The site on this target, a biliverdin-producing heme oxygenase from Alphaproteobacteria, poses a problem of mixed chemistry. Its helices present small and nonpolar residues alongside lysine, arginine and glutamate, so a partner must cover a greasy surface while accommodating the charges around it. The partner here is a 93-residue minibinder.

Target sequence: MHRHSGLARLAAGVIGRDEYTRLLARSYGFYAMAEPLVGLSGKQSDCLVQDLADLGLTAAAISALPRCQPLQIGGERAARVGARYVLIGASLGGKVMAKAVAARHGAGVFPVRFLARLGENDWKTFAADLEAELPDINSRTQAAAAAKVTFAAYEDWMTWDE

Starting binder sequence: SSRDYLESLAESVREVLEGLEFQLDVLENAADPDPEGGPAFAEFREVALDFIKRYLDLMEEVVEKEIDDPEDKEELSEAIRELRKRYREIRRR

A model of the two together, with the target as the first chain:
Amino acid sequence: MHRHSGLARLAAGVIGRDEYTRLLARSYGFYAMAEPLVGLSGKQSDCLVQDLADLGLTAAAISALPRCQPLQIGGERAARVGARYVLIGASLGGKVMAKAVAARHGAGVFPVRFLARLGENDWKTFAADLEAELPDINSRTQAAAAAKVTFAAYEDWMTWDE
Amino acid sequence: SSRDYLESLAESVREVLEGLEFQLDVLENAADPDPEGGPAFAEFREVALDFIKRYLDLMEEVVEKEIDDPEDKEELSEAIRELRKRYREIRRR
């Protein structure tokens, strides 16, 4: 797997404004595609729009950003739950990244709505949701298959060249 | 101040590592003695292990590059090393 050098640079404090903007723009391409499919209605993608606007992109430029191809998952509820797991799982560490940006560049210099929003996720809440949503082995198997597809799509999309 | 954010950063890394430990605990104890009560999370084993590896790698980068306090760096590096050992053991199963 290609290393996600943008995330590593963010963590290492060496990401510049242009690279950060490209990372957020790429992230928008995934989240804008995926959120409607899994029922998350723009939570992260709205934060990305606001952050990208603060970084200087017009609404037209944001609308024209490349989108990840639609997830190849079923329309069943279990498949949506599985894909949602990946979106929540991909958010682990957002609080760390938001604080790293503030510590390295100063509070408010880089917009961090997206990173801070990611940091609000809670694994215990997620685990409880899975138990309620996936009561049997068939639904659990469907969800896990969709999660695998979604994870592969996320990893492929976010490994674009630096 | 930058000092306040650096102290808060170490706490946030610790919180992530506690979350990874929670997930490893679930996966380590996923021998399901009760089919009606088995955790749904265990069905996500492959994806969960992939995320755990990713975030151990990411937290290691943060600790290496952003944590300057020697006591915090040593504490967090050791915690990451221990979790990675547990991750590898589970992955082999």

All structures are computed, and each verdict on binding comes from calculation rather than experiment. Every variant is built from, and compared with, the best design so far, called the incumbent. Residues belong to the binder unless identified as the target's.

## Variant 1

With A48→G/Y55→Q, predicted binding is weaker. In helix 2, Y55 lies against target L92 and hydrogen-bonds to the backbone of target G89, A90 and L92. Glutamine keeps only a glancing contact with that leucine, and the pose shifts. Position 48 grazes target Y85 either way, but glycine may destabilize the helix, so either change could be responsible.

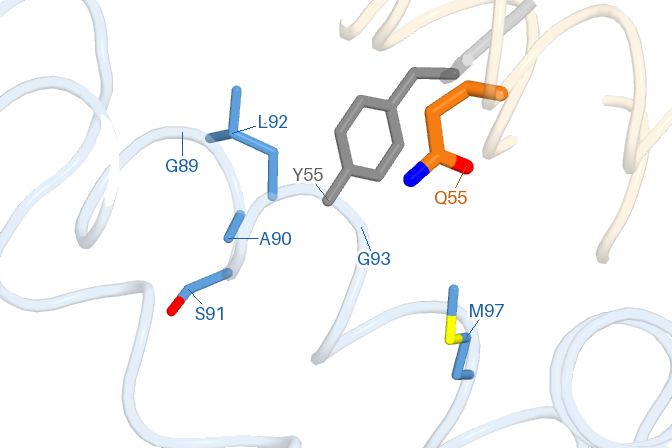
Y55→Q near target G89, A90 and L92, with the old side chain gray, the new one orange and target residues blue. These views use one predicted model apiece and draw its polar contacts as dashes; only those that persist from model to model count as bonds in the text.

## Variant 2

A40→N/Y55→N leaves predicted binding essentially unchanged. At the start of helix 2, A40 touches target L130, E131 and R140, whereas asparagine finds no stable partner. N55 still meets target L92 but lacks the tyrosine's hydrogen bonds. The contacts do not explain this tolerance, which suggests that losing those bonds is not enough to account for variant 1.

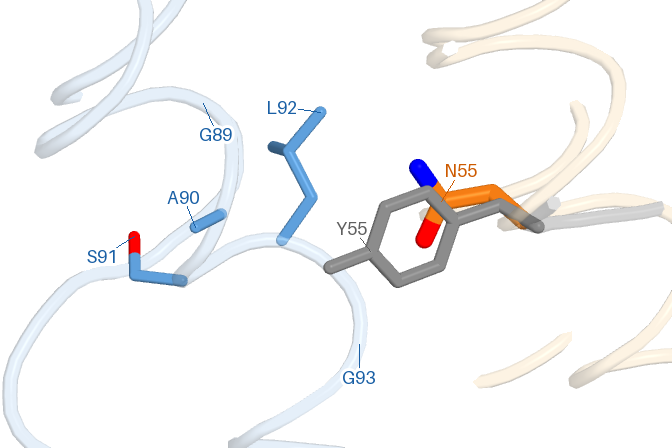
Y55→N beside the target segment from G89 to G93.

## Variant 3

The variant Y5→L/G38→D/M59→V is predicted to bind worse. In helix 1, leucine keeps Y5's contacts with target A102 and A103 but not A107. In helix 2, valine loses the methionine's contact with target V96. Loop residue 38 trades a backbone hydrogen bond to target R140 for a salt bridge. The shorter nonpolar side chains may cost more than this charge pair returns.

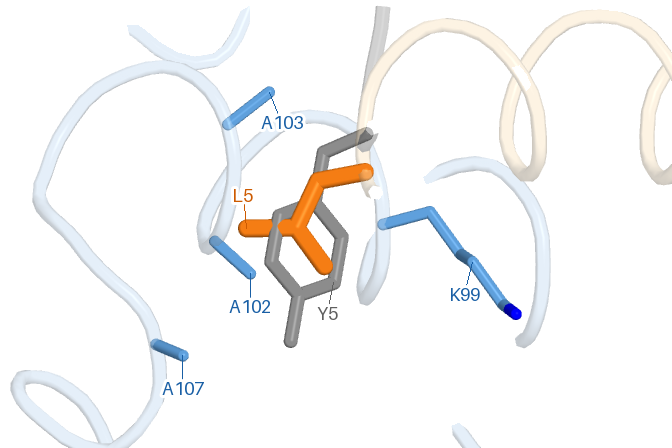
Y5→L near target A102, A103 and A107.

## Variant 4

Predicted binding is reduced by V16→P/A40→Y/A48→I. The bulky Y40 leaves target L130 and E131 for I137 and T141, while staying against R140. I48 now rests on target Y85, and P16 on target V96. However, proline lacks the amide hydrogen that a helix needs, and distortion of helix 1 could explain why S8 and S12 lose contacts with target K99.

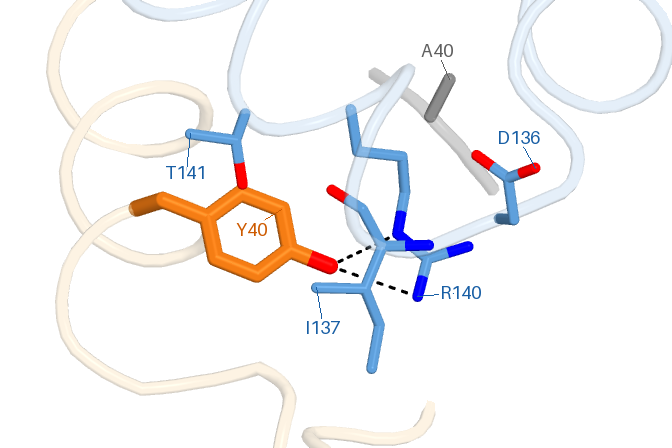
A40→Y near target I137, R140 and T141, with the old binder laid onto the new pose.

## Variant 5

After L9→K/E15→I, the modelled interaction gets much weaker. In the incumbent's helix 1, L9 covers target V96 and E15 forms a salt bridge with target K95. The variant cannot be placed reliably, so its contacts are unknown. Plausibly, lysine suits neither the nonpolar valine nor the positive target K99 nearby, and isoleucine cannot replace the charge pair.

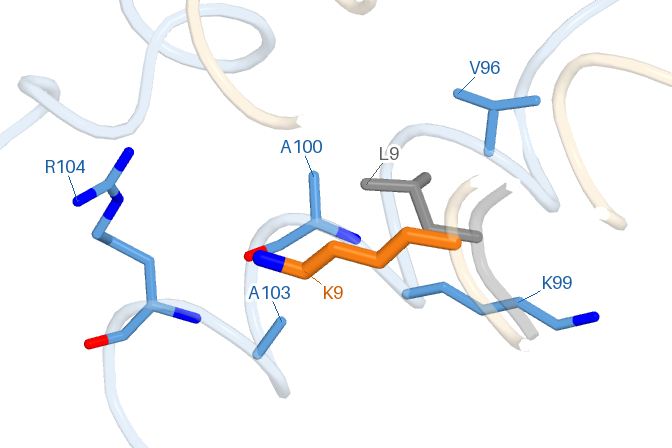
L9→K near target V96 and K99, with the variant laid onto the earlier design's pose.

## Variant 6

L6→D/E15→L/K65→T gives weaker predicted binding. Aspartate loses L6's nonpolar contact with target A103, and L15 touches target E120 instead of pairing with K95. In helix 2, threonine preserves the lysine's contact with target A12. The cost therefore seems more likely to lie in helix 1, where Y5 and S8 also lose contacts.

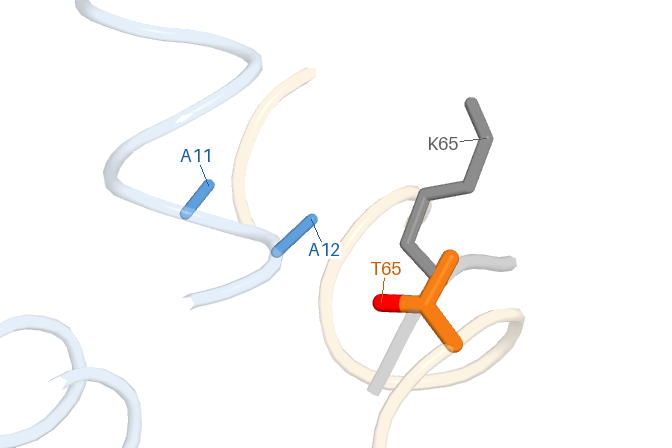
K65→T beside target A11 and A12.

## Variant 7

For P39→D/R54→K/E61→I, predicted binding is about the same. In helix 2, lysine maintains R54's salt bridge with target E155, suggesting that either positive side chain serves. I61 settles against target A8, A11 and A12, more contact than the glutamate makes, while loop residue 39 loses its faint touch on target E131. Added nonpolar contact brings no net benefit here.

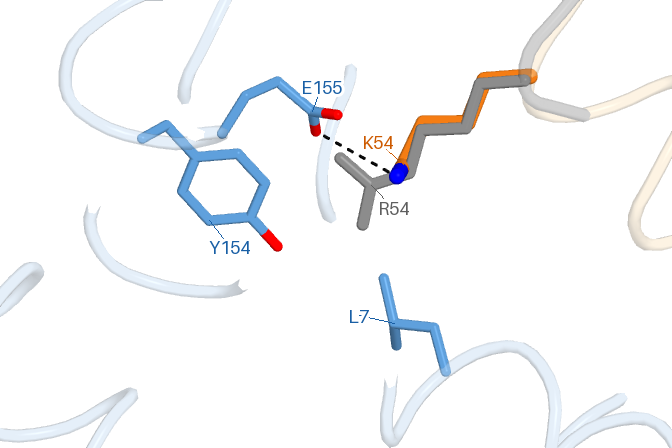
R54→K near target L7, Y154 and E155.

## Variant 8

With E66→L/R92→A, predicted binding is stronger. In helix 2, E66 lies against target A12 and forms a salt bridge with target R104. Leucine gives up the bridge but contacts both target A12 and A100, and their methyl groups probably suit it better than a carboxylate. Position 92, in helix 3, has no lasting target contact before or after, though an indirect contribution is possible. This variant becomes the incumbent.

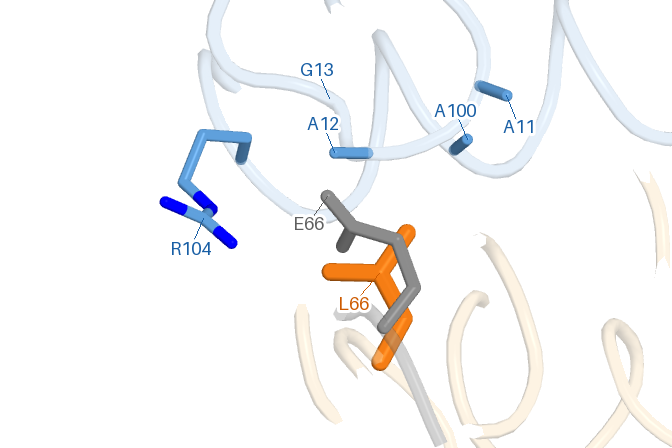
E66→L among target A12, A100 and R104.

## Variant 9

E15→A/L58→Y/M59→K is predicted to bind far worse. In the incumbent, E15 only brushes target E120, whereas L58 sits against target L7, A11 and M97, and M59 against target V96. No trustworthy pose emerges for the variant. A larger ring and a new charge in this nonpolar patch are the likeliest causes.

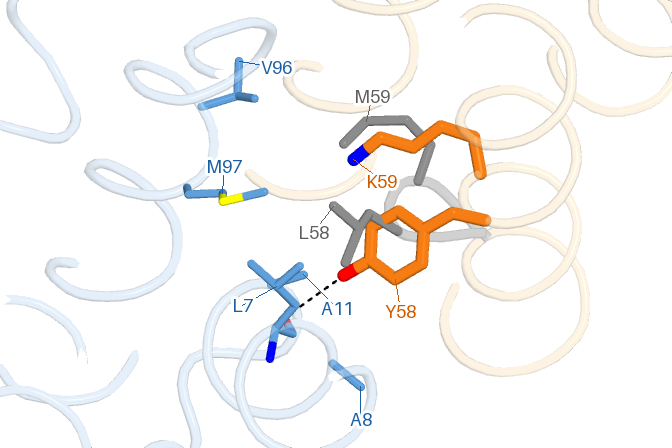
L58→Y/M59→K near target L7, A11, V96 and M97.

## Variant 10

Q23→I/P35→L makes little difference to predicted binding. In helix 1, isoleucine rests on target W123 just as glutamine does, so this contact appears not to need an amide. Loop residue 35 has no persistent target contact as either proline or leucine.

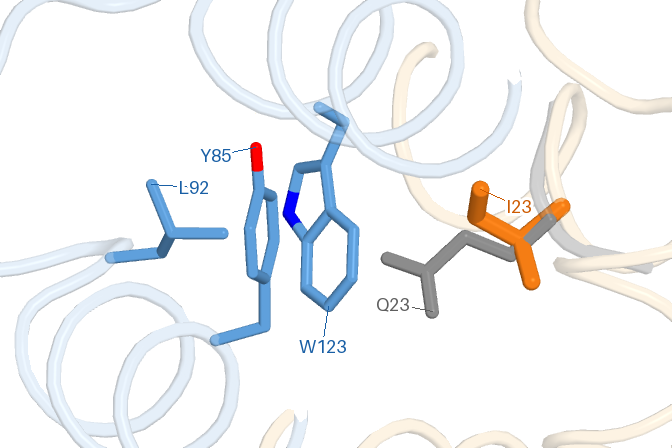
Q23→I near target Y85, L92 and W123.

## Variant 11

Predicted binding is improved by G38→D/E43→N/E46→P. Residue 38 keeps its backbone hydrogen bond to target R140, and N43, early in helix 2, lies against that arginine as the glutamate did. P46 loses a marginal contact with target K148. The new hydrogen bond comes from the backbone of the unchanged P35, again to target R140.

The changes may together reshape the loop around the arginine. None can take the credit alone, and G38→D also occurs in variant 3, where predicted binding falls. All three pass into the new incumbent.

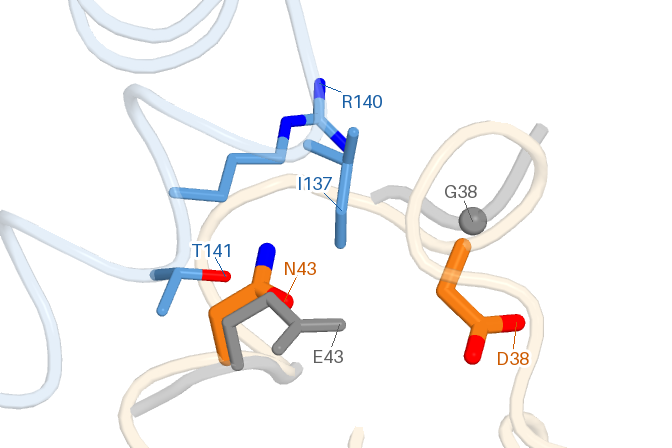
G38→D/E43→N near target I137, R140 and T141.

## Variant 12

With L9→R/E61→D, predicted binding is much weaker. L9 touches target V96 and K99, but arginine retains only the lysine, bringing like charges together. The shorter D61 loses the glutamate's contacts with target A11 and A12. Both may contribute, and as in variant 5, a positive charge seems a poor replacement for L9.

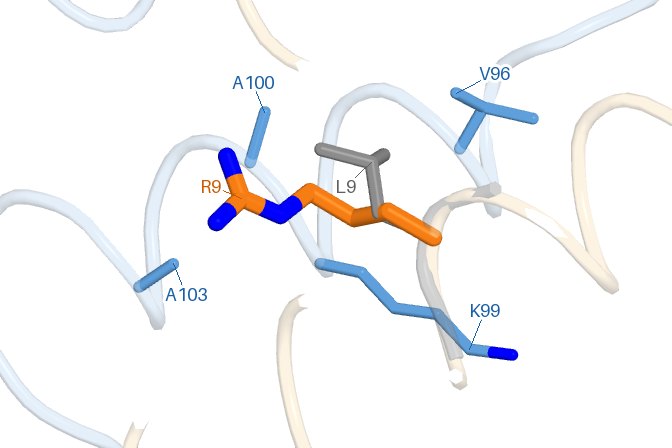
L9→R near target V96, K99 and A103.

## Variant 13

The modelled interaction gets far weaker with L9→P/Q23→M. No dependable pose shows what becomes of L9's contacts with target V96 and K99, or of Q23's with target W123. Because position 23 tolerates isoleucine, suspicion falls on the proline, which removes the leucine side chain and may disrupt helix 1.

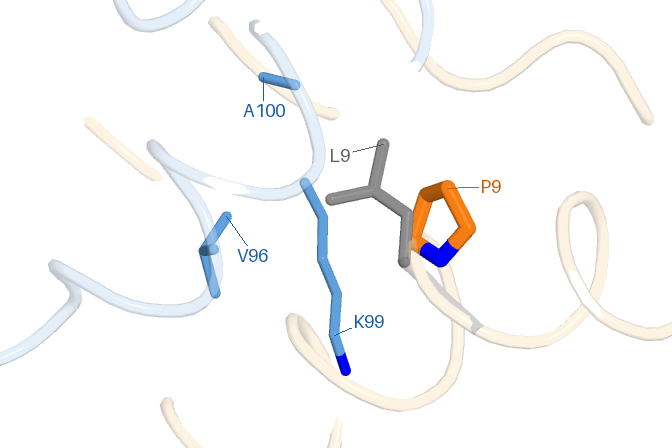
L9→P near target V96, K99 and A100, with the variant laid onto the earlier design's pose.

## Variant 14

P35→M/D50→M/K65→L sharply reduces predicted binding. In helix 2, M50 and L65 keep their predecessors' contacts with target F151 and A12, respectively. Methionine at 35, however, loses the proline's contact with target I137 and its backbone hydrogen bond to target R140. Replacing P35 is tolerated in variant 10, before those contacts form, so the proline may matter only in the revised loop.

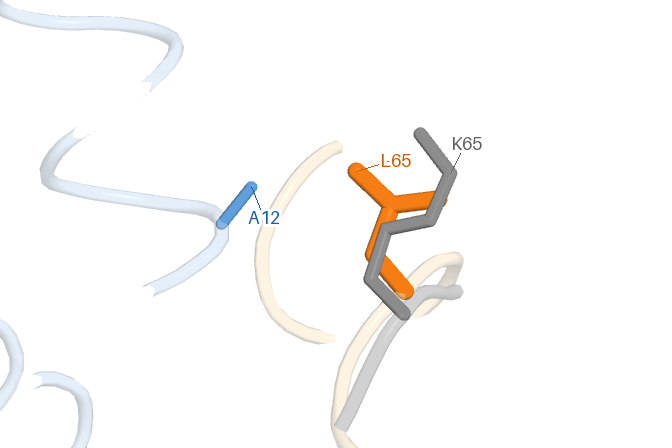
K65→L beside target A12.

## Variant 15

The variant E36→D/L66→H is predicted to bind much worse. L66 spans target A12, G13 and A100, while the more polar histidine keeps only A12. Loop residue 36 loses a slight contact with target R140, and Y5 and S8 also lose contacts. The result is consistent with a nonpolar preference at 66, although the loop change may share the blame.

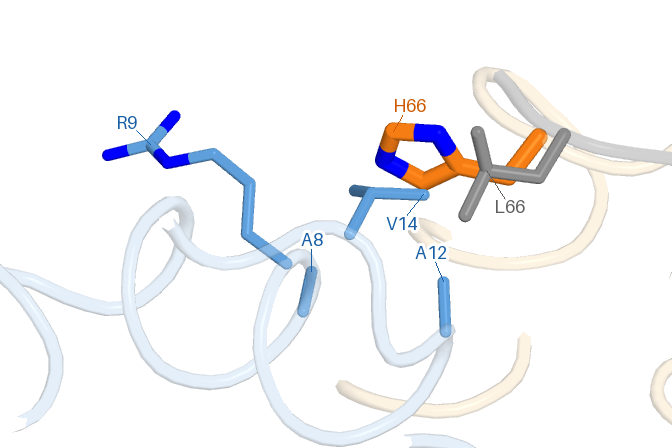
L66→H near target A8, R9, A12 and V14, with the old binder laid onto the new pose.

## The final design

The best design overall is variant 11, which carries G38→D/E43→N/E46→P/E66→L/R92→A. It is predicted to bind far better than the starting design, and its interface is modelled with confidence.

Final binder sequence: SSRDYLESLAESVREVLEGLEFQLDVLENAADPDPEGDPAFANFRPVALDFIKRYLDLMEEVVEKLIDDPEDKEELSEAIRELRKRYREIRAR

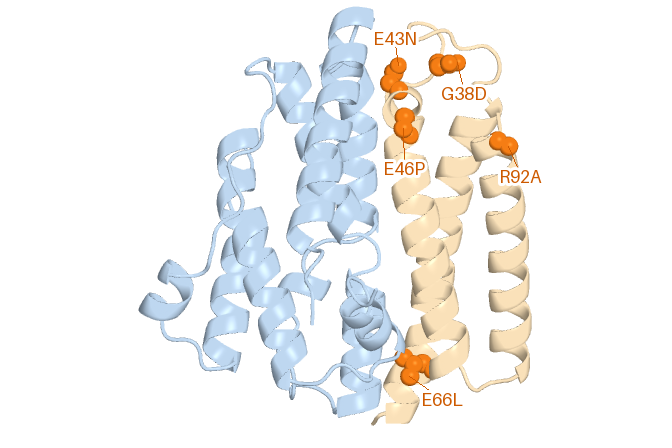
The final complex, with the target pale blue, the binder pale orange and side chains that differ from the start shown as orange spheres.

## What the target wants

The predictions favor a largely nonpolar face on helix 2. F41, F44, V47 and F51 surround target Y85, with F44 also reaching target L130 and L134, and the latter two reaching target F151. These positions are never varied, so their importance is inferred from contacts alone. Farther along, L58, M59, V62 and L66 cover the patch formed by target L7, A11, A12, V96, M97 and A100. Helix 1 adds Y5 against target A102 and A107, and leucine at 9 against target V96.

Among polar contacts, the favored arrangement has S8 and S12 hydrogen-bonding to target K99, a positive residue at 54 facing target E155, and the loop backbone at P35 and D38 holding target R140. Positions 23 and 55 appear more permissive.

The predictions argue against charge at 9 or 59, proline at 9 or 16, a bulky ring at 40 or 58, histidine at 66, and replacing P35 once it engages the target. Each warning comes from variants with several changes, so none isolates the effect of a single residue.